User: The target is hemerythrin from an Acidobacteriota bacterium: MDATTLLKNDHDAVRALFRAFAEAGADAVSRRTLYRTIRQELQLHSRLEEQVFYPAVMRVRAEPAREAVREALEDHHVMDGLLAELDQLEPEDASYSEKMRALQASVERHIEEEESAMFAQARIHLTDERLERLGRDMAALKESLGGDGVGPGARRESTTTGV

The starting design is a 92-residue minibinder: DELAEIRLFLRRIKIALLILYVALKNKLRQIQEKIKNSDDGDDDKDKYEEKILMIMVKIVAELIKKIEKLQEELSKMRRRRDRDDRDRDRDR

This is the structural model for those sequences.
């Protein structure tokens, strides 16, 4: 599975979660559970992009690719800020729905720009073989992080590629 | 490794179940509104559907709860494995 397909699948899952949140209405239990799931999926997804995908796109050394990565990282900072604010609110709070809509809008804008501009740069400048390798690397990282992350004893010994 | 694969699988199932849960709750709300707005006894089919939807919502909620318990148990198993690895290093 190539890197862009893996990331698009994550984007589709996050979109479905936001849709379910909007449809949950005033059900506080559903809203709390869905928010927690959205936060976890966004944080995991952002880690895959920042540790594997974005560095590969930056190394392409084309200004449109570099600009797309810089904007995406700014989007991640905005989303992190909104998540931090939501973590301090209750689902019953009047500002909770407004903050969730702001988060959804920020995530949707990020996804649209990434799937258009950044993916186009990746497909122009990276071979299919490289995209497949990045996909495998992200899948392996996702499995290792799949709720907790990499144990301290494994960080250097098992990896042959990285510093 | 195999624990990591199981944990990722449970994560995907939980997402699918949460989406289903909300869809069922919405259908239940819609049928309850239809029953409330009805003037006559032609609601027997709607009352039957309401009962089925209530059961389905309960089953999905219980499945989500079980998935969360399994996720917590797998987290405990990984912490034990990490502890055992440290004890082995200290003895060696």
């Amino acid at each position: 599975m190539d890197a862009t397909t893996l990331l698009k699948n994550d984007h589709d899952a996050v979109r479905a979660l936001f849709r379910a949140f909007a449809e949950a209405g005033a059900d506080a239990v559903s809203r709390r559970t869905l928010y927690r799931t959205i936060r976890q999926e966004l944080q995991l997804h952002s880690r895959l992009e920042e540790q594997v995908f974005y560095p590969a796109v930056m190394r392409v050394r084309a200004e449109p690719a570099r600009e797309a990565v810089r904007e995406a990282l700014e989007d991640h900072h905005v989303m992190d800020g909104l998540l931090a604010e939501l973590d301090q609110l209750e689902p019953e709070d009047a500002s909770y729905s407004e903050k969730m809509r702001a988060l959804q809008a920020s995530v949707e804008r990020h996804i649209e720009e990434e799937e258009s501009a950044m993916f186009a740069q990746a497909r122009i400048h990276l071979t299919d073989e490289r995209l497949e390798r990045l996909g495998r690397d992200m899948a392996a990282l996702k499995e290792s992080l799949g709720g907790d992350g990499v144990g301290p004893g494994a960080r250097r010994e098992s990896t042959t590629t990285g510093v | 490794d195999e624990l990591a694969e199981i944990r990722l699988f449970l994560r995907r199932i939980k997402i699918a179940l949460l989406i289903l849960y909300v869809a069922l709750k919405n259908k239940l709300r819609q049928i309850q509104e239809k029953i409330k707005n009805s003037d006559d006894g032609d609601d027997d089919k709607d009352k039957y559907e309401e009962k089925i939807l209530m059961i389905m919502v309960k089953i999905v909620a219980e499945l989500i709860k079980k998935i969360e318990k399994l996720q917590e148990e797998l987290s405990k198993m990984r912490r034990r494995r990490d502890r055992d690895d440290r004890d082995r290093d200290r003895d060696r």

How does it sit on the target?

Expert: Every structure and outcome here is a computed prediction, untested by experiment. The binder lies against the target mainly through its first helix. Binder Leu8 rests on target Lys142 and Glu143, while binder Ile15, Leu18, Ile19 and Val22 cover a largely nonpolar patch that includes target Leu17, Ala20, Leu34 and Thr37. Binder Arg11, Lys25 and Arg78 form salt bridges with target Glu41, Asp27 and Asp148, respectively.

User: With that as the parent, what happens on mutating binder Glu5 to Arg and Leu8 to Tyr?

Expert: Glu5 sits near the like charge of target Glu143, which Leu8 touches along with Lys142. Predicted affinity is about unchanged, so the parent stays. Arg5 finds no steady partner and Tyr8 only grazes target Lys142, while binder Arg78 gains a hydrogen bond to the backbone of target Ser144. Relief of repulsion may offset poorer packing.

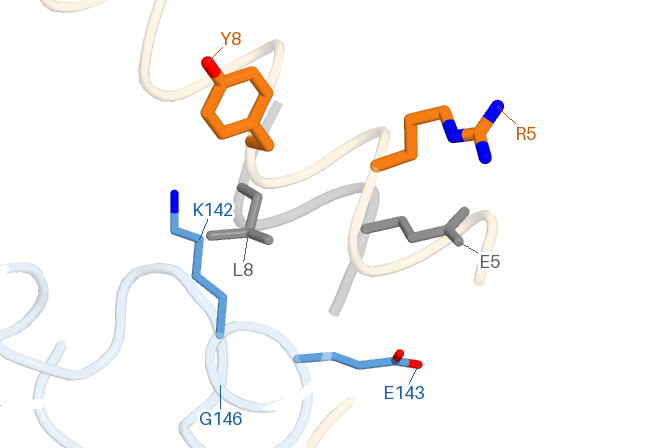
Binder Glu5 to Arg and Leu8 to Tyr, with old side chains gray, new ones orange, and target Lys142, Glu143 and Gly146 blue. The close-ups each come from a single predicted structure, whose polar contacts are dashed; the text counts only contacts that most of the models share.

User: What about Lys25 to His?

Expert: Lys25 pairs with target Asp27. The mutation is predicted to weaken binding and is dropped. No reliable pose emerges, but histidine, shorter and mostly neutral, is probably a poor substitute in that salt bridge.

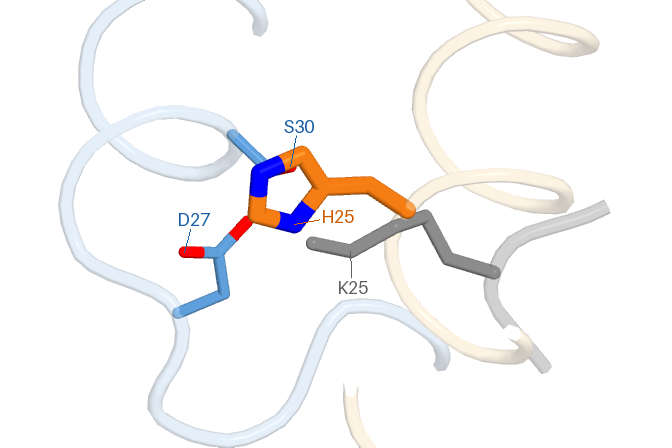
Binder Lys25 to His, beside target Asp27 and Ser30.

User: And Val22 to Ala?

Expert: Val22 nestles against target Ala20, Glu23 and Ala24. This design is less likely to bind, by the model, so valine stays. The binder's placement becomes uncertain; alanine may be too small to fill that space.

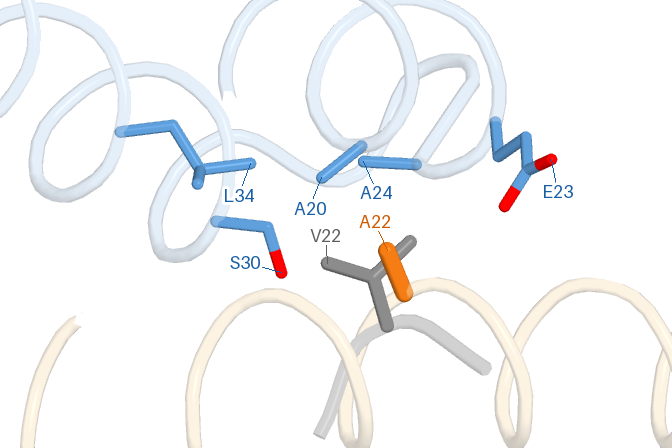
Binder Val22 to Ala, near target Ala20, Glu23 and Ala24.

User: What does Ala4 to Leu do?

Expert: Ala4, near the start of the first helix, touches target Glu143. The mutation is predicted to stabilize the complex, and this design becomes the parent. Leu4 keeps that contact and reaches target Ala139 and Ala140, although binder Val22 loses target Glu23. The larger side chain probably buries more nonpolar surface.

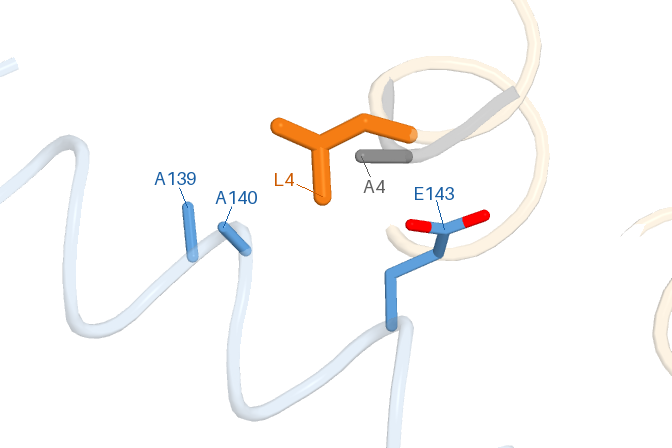
Binder Ala4 to Leu by target Ala139, Ala140 and Glu143, with the old binder superimposed on the new pose.

User: How about Arg29 to Glu with Ser75 to Ala?

Expert: Arg29 just brushes target Ala24, and Ser75, on the second helix, has no lasting target contact. Predicted affinity decreases, and neither mutation is kept. Glu29 lies close to target Asp27, while Ala75 remains off the interface. Repulsion between the acids is a plausible cause, though the pair is not separated.

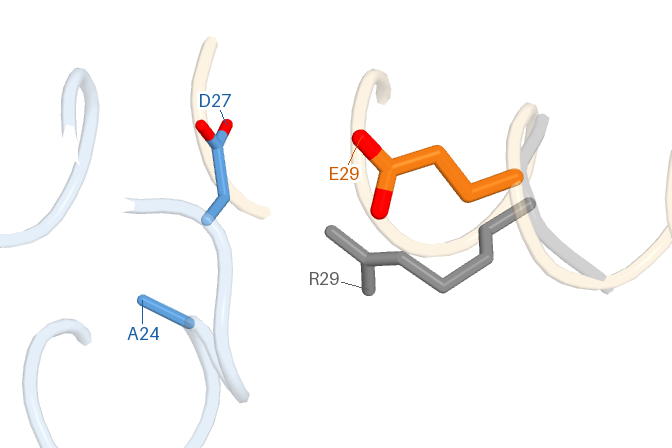
Binder Arg29 to Glu, with target Ala24 and Asp27.

User: What comes of Leu3 to Arg with Ile15 to Tyr?

Expert: Leu3 has no regular partner, whereas Ile15 sits mid-interface on target Leu17 and Glu41. The pair is predicted to destabilize the complex severely, so the parent stands. The binder cannot be placed with confidence. Tyrosine may be too bulky for the isoleucine's site, but Arg3 could also contribute.

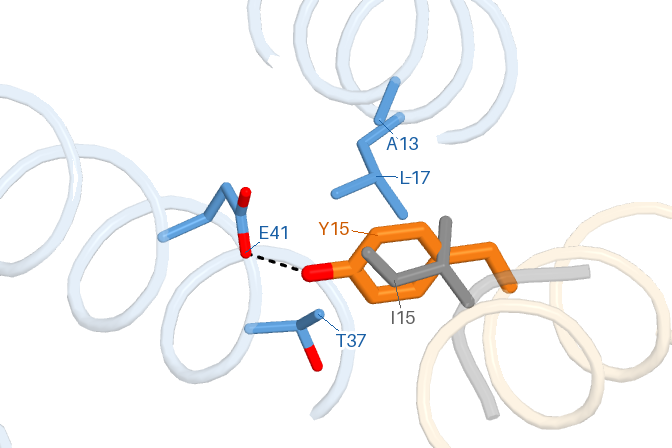
Binder Ile15 to Tyr, among target Ala13, Leu17, Thr37 and Glu41.

User: And Arg12 to Tyr with Arg78 to Asn?

Expert: Arg12 makes no consistent contact, and Arg78, on the second helix, now hydrogen-bonds to the backbone of target Glu143. Predicted affinity increases, and both mutations enter the parent. Tyr12 lies against target Asn9 and Ala13 and hydrogen-bonds to Asp10, including its backbone, and to Lys142. Asn78 leaves the target alone. The tyrosine's mix of ring packing and polar bonding is the likelier explanation, though no design tests it separately.

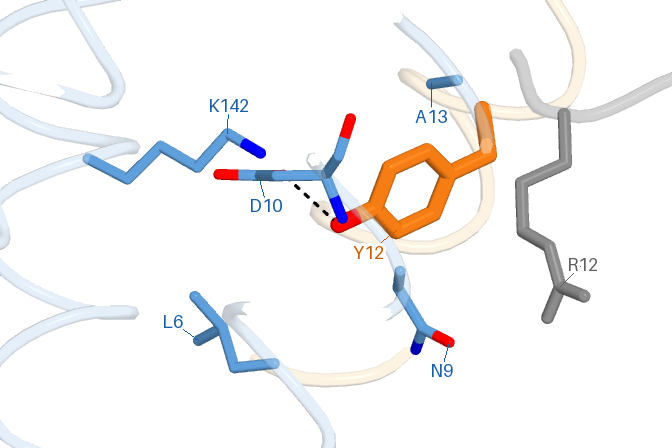
Binder Arg12 to Tyr, with target Asn9, Asp10, Ala13 and Lys142.

User: What about Arg29 to Ser?

Expert: In this parent, Arg29 forms a salt bridge with target Asp27. Predicted binding is much the same, and the parent is retained. Ser29 has no stable contact, suggesting that the bridge adds little here, as is common for exposed charge pairs.

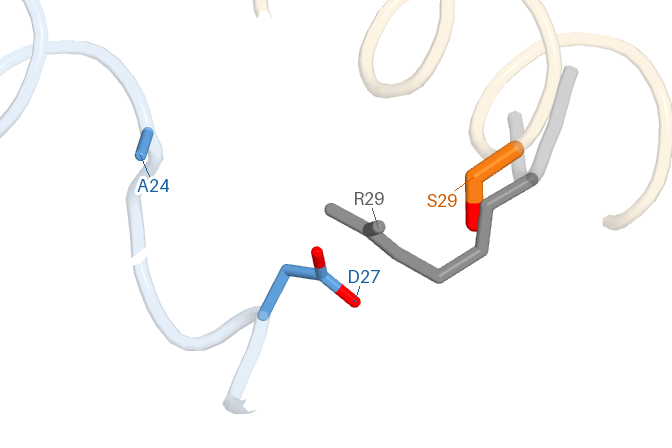
Binder Arg29 to Ser, near target Ala24 and Asp27.

User: And Arg29 to Gly?

Expert: This replaces the same partner of target Asp27. The design is about as likely to bind, by the model, and Arg29 stays. Gly29 does not engage the target, which again suggests that this pose needs little from that side chain.

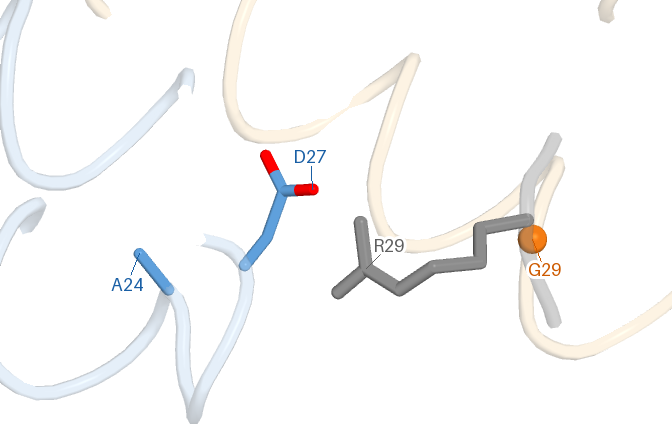
Binder Arg29 to Gly, near target Ala24 and Asp27.

User: What happens with Arg7 to Glu and Leu18 to Tyr?

Expert: Arg7 leans on target Glu143 in a salt bridge, and Leu18 rests on target Thr33 and Thr37. The mutations are predicted to weaken binding greatly and are discarded. There is no dependable pose to inspect. Glu7 may repel its acidic neighbor and Tyr18 may crowd the threonines; either or both could be responsible.

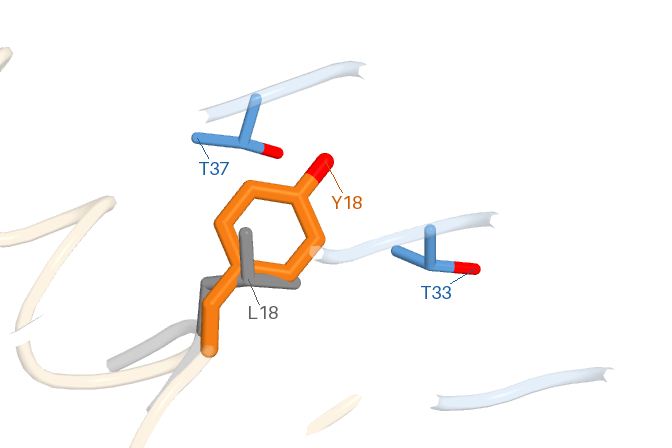
Binder Leu18 to Tyr, beside target Thr33 and Thr37.

User: How does Arg11 to Tyr fare?

Expert: Arg11 bridges to target Glu41 but also presses against the positively charged target Lys142. The mutation is predicted to strengthen binding, giving a new parent. Tyr11 contacts both residues and hydrogen-bonds to Glu41, so it probably preserves a polar link while removing repulsion. The pose also shifts: binder Ile15 gains target Ala13, binder Asn26 gains target Asp27, and binder Val22 replaces Leu18 against target Thr33.

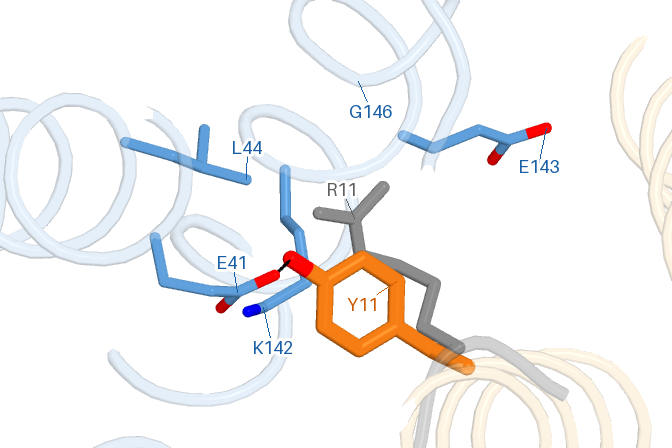
Binder Arg11 to Tyr, with target Glu41, Leu44 and Lys142.

User: What about Leu8 to Gln with Arg29 to Ser?

Expert: Leu8 is now tucked among target Met1, Leu6, Ala139 and Lys142. Arg29 pairs with target Asp27, touches Val29 and hydrogen-bonds to Ser30. Predicted affinity decreases sharply, so the parent stays. No convincing pose is found. Polar glutamine in a greasy site is the main suspect, since Ser29 is tolerated in an earlier parent, but Arg29 is more engaged now and its loss may matter too.

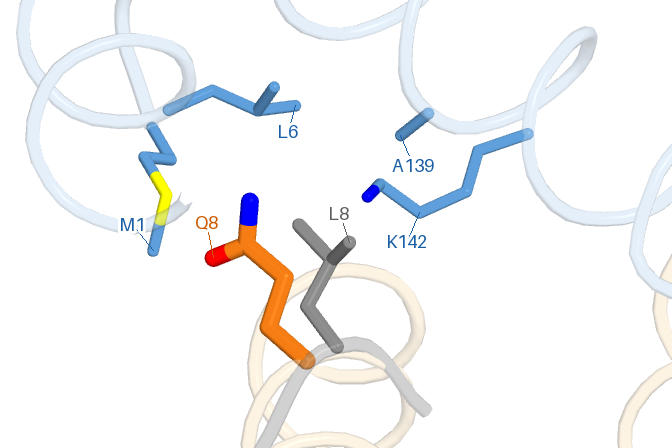
Binder Leu8 to Gln, overlaid on the parent's pose, with target Met1, Leu6, Ala139 and Lys142.

User: And Glu5 to Phe?

Expert: Glu5 now hydrogen-bonds to the backbone of target Met1. The mutation is predicted to destabilize the complex and is not kept. Phe5 rests on Met1 without that bond, and binder Ile15 loses touch with target Glu41. The ring's packing apparently fails to repay those losses.

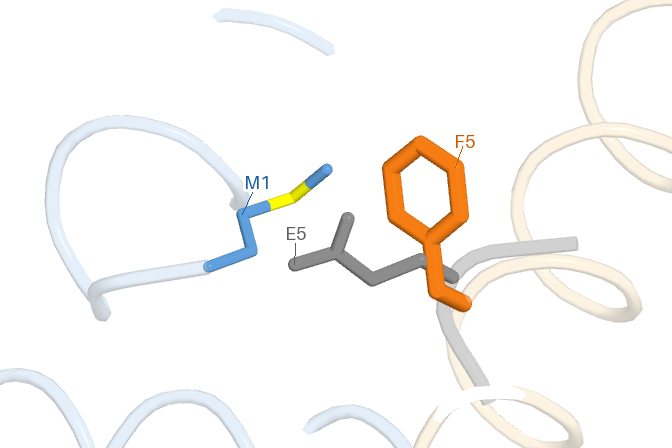
Binder Glu5 to Phe, next to target Met1.

User: What does Asn26 to Ala do?

Expert: Asn26 lies against target Asp27. Predicted affinity holds roughly level, and the parent is unchanged. Ala26 only skims target Asp27 and Ser30, so the asparagine's contact seems to contribute little.

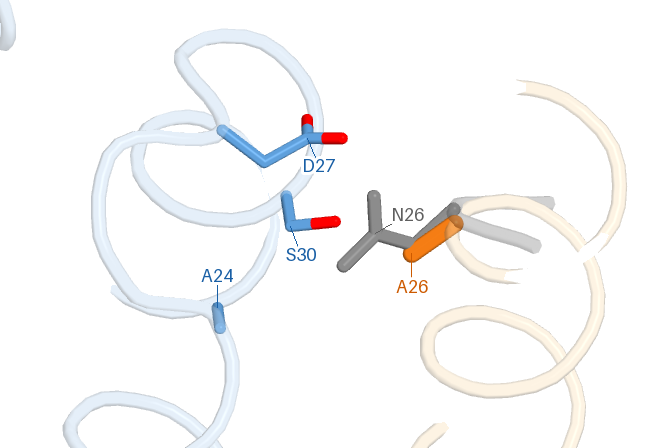
Binder Asn26 to Ala, with target Ala24, Asp27 and Ser30.

User: How about Leu8 to Met with Arg29 to Leu?

Expert: Leu8 occupies the site lined by target Met1, Leu6, Ala139 and Lys142, while Arg29 engages target Asp27, Val29 and Ser30. By the model, this design is far less likely to bind, and it is set aside. Met8 keeps its neighbors except target Met1, and Leu29 hardly reaches target Asp27. Binder Glu5, Val22 and Asn26 lose their contacts with target Met1, Thr33 and Asp27, respectively, although binder Tyr12 regains a hydrogen bond to target Lys142. Both ends of the interface seem to loosen, and neither mutation can be blamed alone.

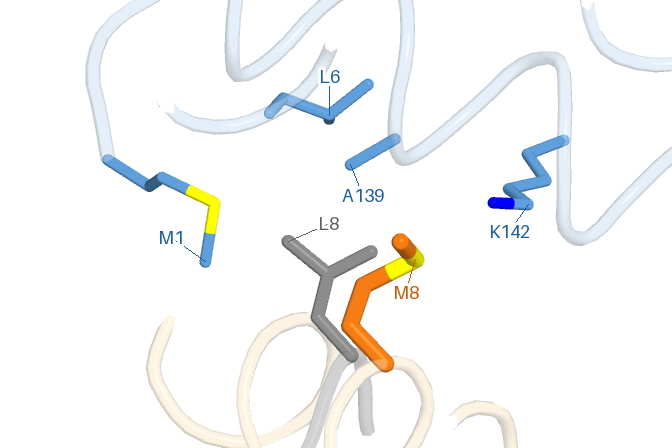
Binder Leu8 to Met, among target Met1, Leu6, Ala139 and Lys142.

User: Which design is best overall?

Expert: It carries Ala4 to Leu, Arg11 to Tyr, Arg12 to Tyr and Arg78 to Asn. It is predicted to bind far better than the starting design, with a confidently modelled interface.

Its sequence is: DELLEIRLFLYYIKIALLILYVALKNKLRQIQEKIKNSDDGDDDKDKYEEKILMIMVKIVAELIKKIEKLQEELSKMNRRRDRDDRDRDRDR

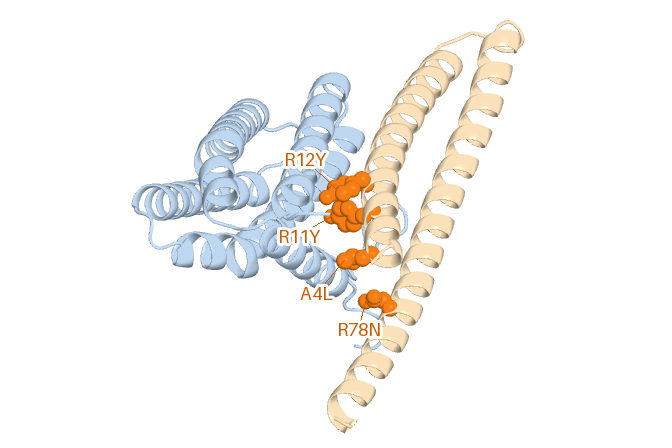
The whole final complex, with the target pale blue, the binder pale orange and side chains that differ from the start as orange spheres.

User: What does this target want from a binder?

Expert: The predictions favor a helix with an aliphatic stripe. Binder Leu4 and Leu8 meet the surface around target Ala139, with Leu8 extending to target Met1 and Leu6. Binder Ile15 and Ile19 cover the patch around target Leu17, and binder Leu18 and Val22 lie along target Thr33, Leu34 and Thr37. Beside that stripe, they favor tyrosines that both pack and hydrogen-bond: Tyr11 at target Glu41 and, with less direct evidence, Tyr12 at target Asp10.

At the edges, they favor keeping binder Glu5 by the backbone of target Met1, Arg7 by target Glu143, and Lys25, although the final contacts do not explain that lysine's role. Binder position 26 tolerates alanine. Arg29 is dispensable before the pose shifts, but is safer kept afterward.

The predictions argue against alanine at binder position 22, histidine at 25 and phenylalanine at 5. From paired mutations only, they also caution against tyrosine at 15 or 18, replacing Leu8 in the final pose, and acidic side chains facing target Asp27 or Glu143.